Side-chain substitutions in a minibinder against valyl-tRNA synthetase

The binder covers a surface of an alphaproteobacterial valyl-tRNA synthetase where a helix lies beside several strands. Leucine, valine and methionine side chains make part of this surface nonpolar, while arginines and glutamates supply charge. All structures and binding outcomes here come from computation, and none has been measured.

Target sequence: MEINTVNPRDFQVIQGYGDGGFRISGQRHEGPVLVLPSRTLAWPVFDLAAATAESFSALADERPPIEVLLLGTGARMRTIAPSLRRALRDLYGVTVEVMDSGAACRTYNVLVAELRPVAAALLATGP

Starting binder, 86 residues: MSDEAREVLDAAGDLSPTRRRIVKILLRRLKEFPVNVENDSGEMVPVMESAAQIARAARGLSPEEKASELFSKLTDVLDQAIRAAQ

Computed backbone of the complex, before any changes:
């Protein structure tokens, strides 16, 4: 018999990635995701060039406010427009760190375990 | 502080305060694992030597490229170290 109080740290944890999706907190997610400590959302950004500041609007609702946004660009590191980076800082107060999606998953898990207000916006790495 | 840890912190010295904080967190976690991991050359080396090798290889990169390289490679070493310690 397991007698556990509910763990007060119910943060989302990324358990795996590949095959067009992610395993997060025991659930499979297909396609791109926005991972917040409190919840994981389908992220309707399949092409990084189509992302706008509005694509990240769920950041505005997270408490405590997210300080670091990890942007996982898929299998390889890609860049974002300086105007998008500035807009995300101005609208949501986030510093954006761009990396491949595998690195973003690993970095998110490290930072959330250290109780840092981190989010991860992740393109899938493909098959 | 060890020579390896200093090399990692020195490589991060020109990064933003946020990026330096992330590197410090990673470094603290890496120090917890007195195990060997496979480096880019295929050699088994201590975790902290692998971290120092990564930091040395990153020195010539622009700050954005360096941050991405450090986060990608250091988190990969940490993942290997955790598995090796199990």
């Amino acid at each position: 018999m397991e007698i556990n109080t509910v763990n007060p740290r119910d943060f989302q944890v990324i358990q795996g990635y590949g095959d067009g999706g992610f395993r997060i907190s025991g659930q499979r997610h297909e396609g791109p995701v926005l991972v917040l400590p409190s919840r994981t959302l389908a992220w309707p950004v399949f092409d990084l060039a189509a992302a706008t500041a509005e694509s990240f609007s769920a950041l505005a609702d997270e408490r405590p406010p997210i300080e670091v946004l990890l942007l996982g660009t898929g299998a390889r590191m890609r860049t974002i427009a300086p105007s998008l980076r500035r807009a995300l800082r101005d609208l949501y107060g986030v510093t954006v760190e761009v990396m491949d999606s595998g690195a973003a998953c690993r970095t998110y898990n490290v930072l959330v375990a250290e109780l840092r207000p981190v989010a991860a916006a992740l393109l899938a790495t493909g098959p | 502080m060890s020579d390896e840890a200093r090399e990692v912190l020195d490589a991060a010295g020109d990064l933003s305060p946020t990026r330096r904080r992330i590197v410090k967190i990673l470094l603290r976690r890496l120090k917890e694992f007195p195990v060997n991991v496979e480096n880019d050359s295929g050699e088994m080396v201590p975790v902290m030597e692998s971290a120092a090798q990564i930091a040395r290889a990153a020195r010539g990169l622009s700050p954005e490229e360096k941050a991405s390289e450090l986060f990608s490679k250091l988190t990969d070493v940490l993942d290997q170290a955790i598995r090796a310690a199990q």

From the binder's second helix, Ile22, Ile25 and Leu26 meet a patch around target Val110 and Leu111. From its fourth, Phe71 rests against target Glu97 and Met99, while Ser72 and Thr75 hydrogen-bond to target Arg106. Each variant is made from the best design so far, called the parent. Residues belong to the binder unless marked as the target's.

1. The Ile25His+Ser72Phe variant is predicted to be a far weaker binder than the parent. In the parent, Ile25 lies against target Leu111, Glu114 and Arg116, and the Ser72 backbone hydrogen-bonds to target Arg106. The variant cannot be placed reliably, so either added polarity at 25 or bulk at 72 could be responsible.

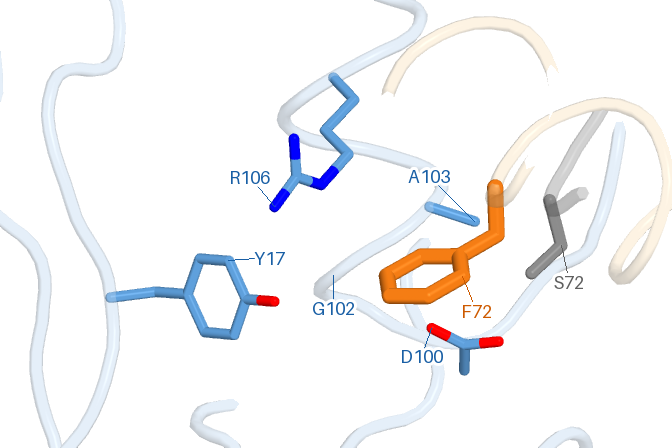
Ser72Phe near target Asp100, Ala103 and Arg106, with the old side chain gray, the new one orange and target residues blue. Throughout, dashed lines are the polar contacts of just the one model drawn; only those that persist from model to model count as bonds in the text.

2. For binding to the target, Arg20Leu+Asp76Trp is predicted to be beneficial. Position 20 makes no consistent contact with either side chain. Asp76 only grazes target Arg106, whereas tryptophan packs against it. Aromatic rings pair well with arginine's flat guanidinium group, a plausible explanation, although neither substitution is tested alone. Both are carried forward.

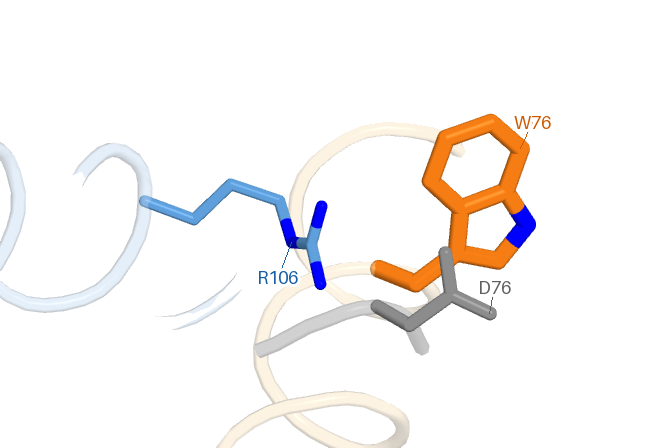
Asp76Trp beside target Arg106.

3. Ile25Val+Arg29Asp: predicted binding deteriorates sharply versus the parent. Valine still touches target Glu114, while position 29 trades a marginal contact with that glutamate for one with target Val110. Lost nonpolar bulk and a new negative charge near the glutamate may both contribute.

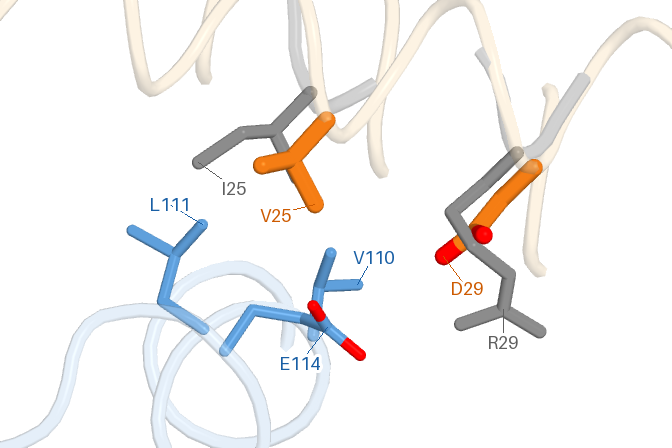
Ile25Val+Arg29Asp with target Val110, Leu111 and Glu114.

4. The Arg29Pro variant is expected to bind more weakly than the parent. The faint contact with target Glu114 disappears, although Ile25 gains one with target Leu111. Proline lacks the backbone amide hydrogen that a helix uses, so the cost probably lies in disturbing the second helix.

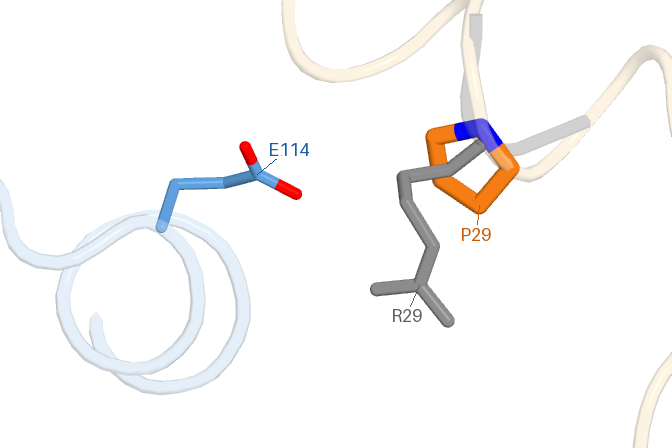
Arg29Pro near target Glu114.

5. For modelled binding, Trp76Tyr is about neutral. Tyrosine lies against target Arg106 as tryptophan does, suggesting that either aromatic ring serves. The parent keeps Trp76.

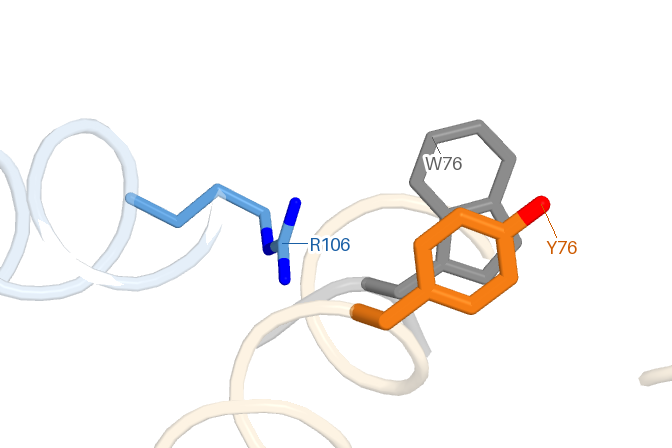
Trp76Tyr beside target Arg106.

6. Ile25Glu: computed binding falls far below that of the parent. Like isoleucine, glutamate touches target Glu114, but it now brings two negative charges together. A new salt bridge to target Arg116 apparently cannot repay that repulsion and the loss of a nonpolar side chain.

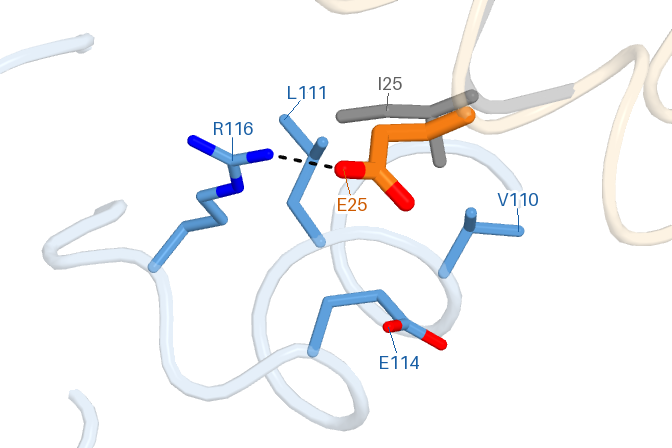
Ile25Glu among target Val110, Leu111, Glu114 and Arg116.

7. The Ile22Met+Arg29Lys variant is modelled as a weaker binder than the parent. Methionine retains the contact with target Leu111 and also reaches target Glu97. Lysine forms a salt bridge with target Glu114, which arginine only brushes. These added contacts do not explain the decline, and neither substitution can be singled out.

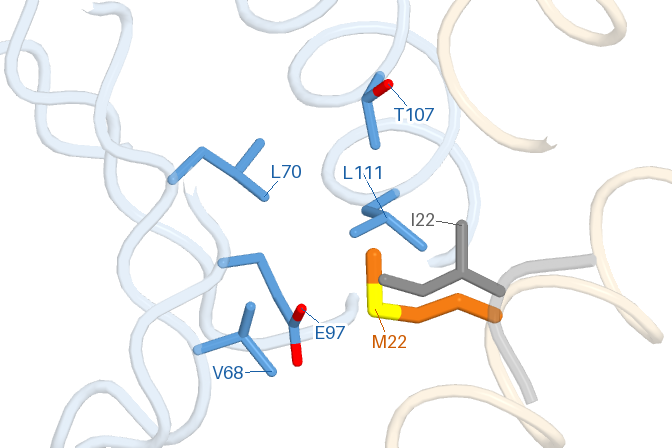
Ile22Met with target Val68, Leu70, Glu97 and Leu111.

8. For predicted binding, Ser68Ala is beneficial. Serine touches target Met77, whereas alanine touches both that residue and target Met99. A methyl group probably suits these nonpolar neighbors better than a hydroxyl does, and alanine also favors helix formation. This variant becomes the parent.

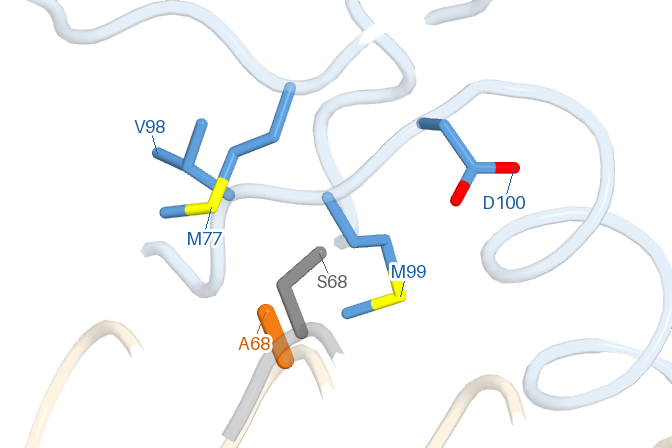
Ser68Ala beside target Met77 and Met99.

9. Ser72Asn: modelled binding deteriorates versus the parent. Asparagine preserves both the backbone and side-chain hydrogen bonds to target Arg106 and adds contact with target Ala103. The contacts offer no clear cause, though the larger amide may be harder to accommodate.

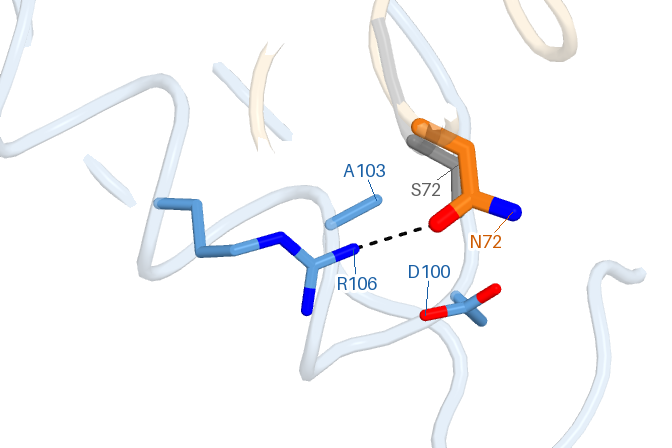
Ser72Asn with target Asp100, Ala103 and Arg106.

10. The Arg21Gln variant is essentially no different from the parent in predicted binding. Arg21 sits near the like charge of target Arg116, which glutamine scarcely reaches. Removing the charge brings no clear gain, so the repulsion is probably mild. Arg21 stays.

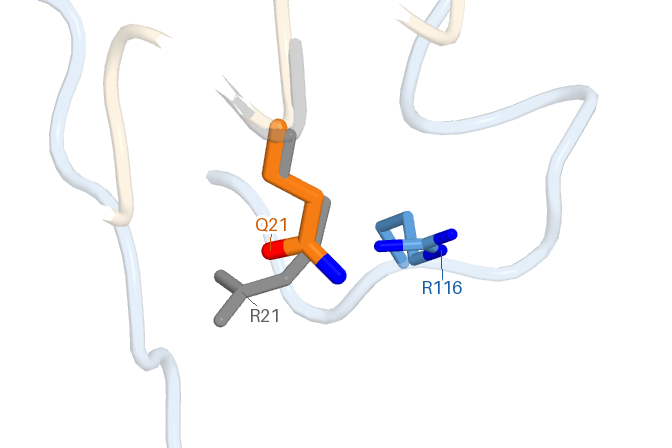
Arg21Gln near target Arg116.

11. For computed binding, Leu78Phe is roughly neutral. Phenylalanine rests on target Val110, which leucine only skims. Elsewhere, Ser16 gains a hydrogen bond to target Glu97, and Thr18 meets target Val68 and Glu97. However, Glu64 loses its salt bridge to target Arg85, and Ser72 its side-chain bond to target Arg106. Gains and losses may cancel, and Leu78 is retained.

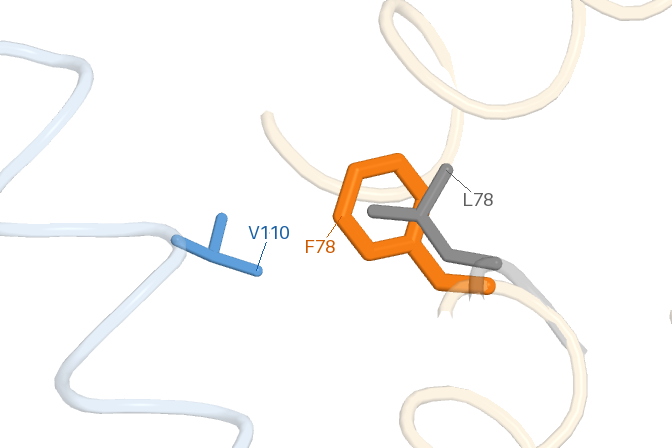
Leu78Phe beside target Val110.

12. Arg19Tyr: predicted binding drops steeply from that of the parent. Arginine forms a salt bridge with target Glu97 while lying near the positive target Arg85. Tyrosine still touches the glutamate and hydrogen-bonds to the backbone of target Val98, but the salt bridge is gone. Ser72 loses its side-chain bond, and Trp76 and Ile82 lose contact with target Met1 and Asn4, respectively. The rigid ring may shift how the binder sits.

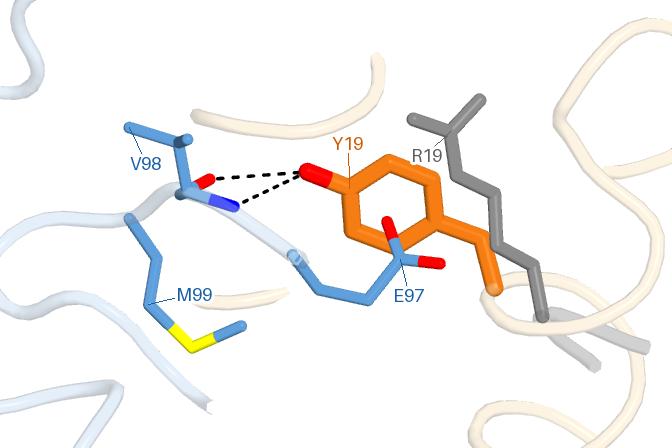
Arg19Tyr with target Glu97, Val98 and Met99.

13. The Ile22Gln+Ile25Gln variant is predicted to bind far more weakly than the parent. In the parent, Ile22 contacts target Leu111, and Ile25 contacts target Glu114 and Arg116. With two polar amides in their place, no dependable bound arrangement emerges, suggesting that at least one of these positions must be nonpolar.

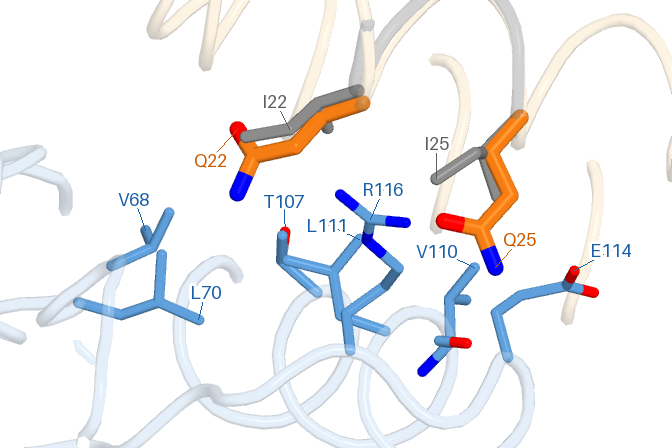
Ile22Gln+Ile25Gln laid onto the parent's pose, with target Val110, Leu111, Glu114 and Arg116.

14. For binding to the target, Leu26Trp is expected to be highly detrimental. Leucine lies against target Val110, whereas tryptophan meets target Thr107. Ser16 and Thr18 gain contacts, but Glu64 loses its salt bridge and Ser72 loses both bonds to target Arg106. The large ring plausibly pushes the fourth helix out of position.

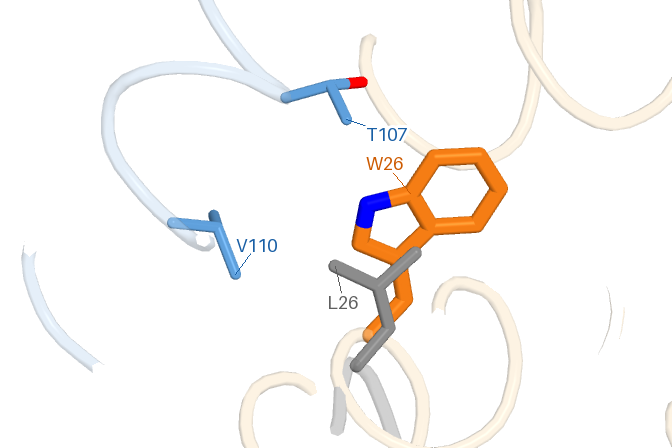
Leu26Trp with target Thr107 and Val110.

15. Ile82Val: computed binding holds steady versus the parent. The shorter side chain gives up contact with target Asn4, and Trp76 no longer touches target Met1. These contacts with the target's amino terminus therefore seem to matter little. Ile82 remains.

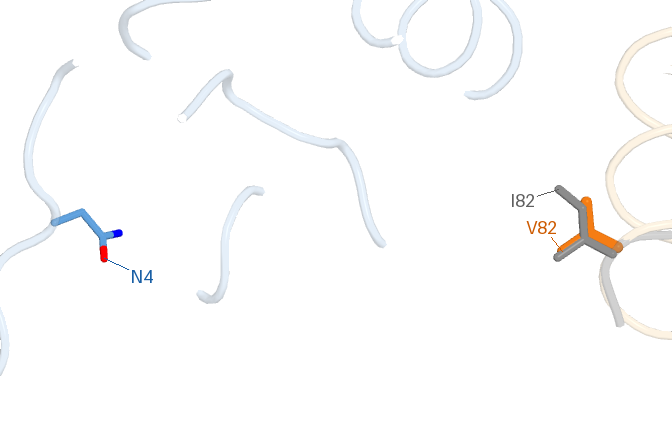
Ile82Val near target Asn4.

16. The Arg19Ala variant is predicted to be a stronger binder than the parent and is carried forward. Alanine surrenders the salt bridge to target Glu97 but removes the positive charge near target Arg85. Ser16 now hydrogen-bonds to target Glu97, and Thr18 settles against target Val68 and Glu97. Tyrosine also removes the charge, and loses the same contacts at positions 72, 76 and 82, so size is the likelier distinction: alanine may let its neighbors approach the target's strands.

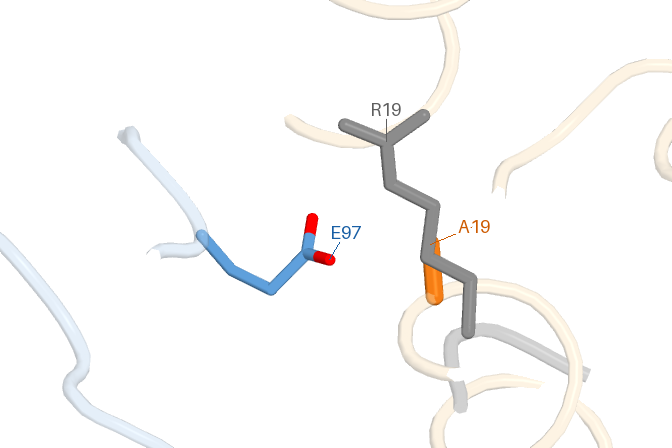
Arg19Ala beside target Glu97.

The best design overall carries Arg19Ala+Arg20Leu+Ser68Ala+Asp76Trp. It is predicted to bind far better than the starting design, with a confidently modelled interface.

Final sequence: MSDEAREVLDAAGDLSPTALRIVKILLRRLKEFPVNVENDSGEMVPVMESAAQIARAARGLSPEEKAAELFSKLTWVLDQAIRAAQ

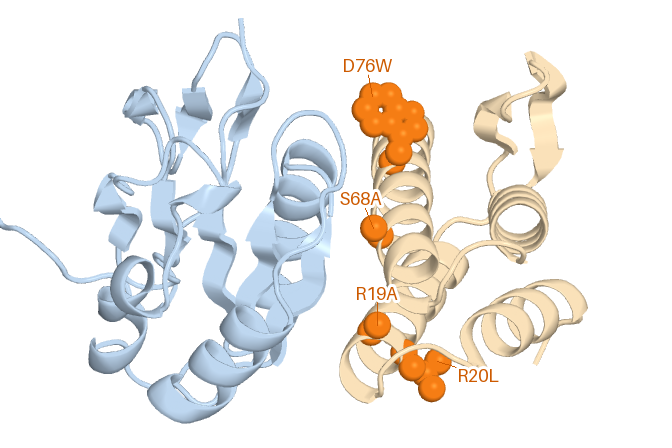
The final complex, with the target pale blue, the binder pale orange and side chains that differ from the start as orange spheres.

On the second helix, the predictions favor medium-sized nonpolar side chains, Ile22, Ile25 and Leu26, over target Val110 and Leu111. They prefer a small residue at 19, with Ser16 and Thr18 engaging target Glu97. On the fourth helix, they favor alanine at 68 against the target's methionines, serine at 72 and probably an aromatic ring at 76 against target Arg106. Phe71, Thr75 and the salt bridges from Arg28 and Glu64 to target Glu114 and Arg85 complete the modelled interface, though these positions are never varied. Positions 21, 78 and 82 tolerate the substitutions tried.

The predictions argue against negative charge at 25, making 22 and 25 both polar, bulky rings at 19 or 26, larger residues at 72 and proline at 29. On this surface, they reward a suitable size and polarity more reliably than an extra salt bridge or hydrogen bond.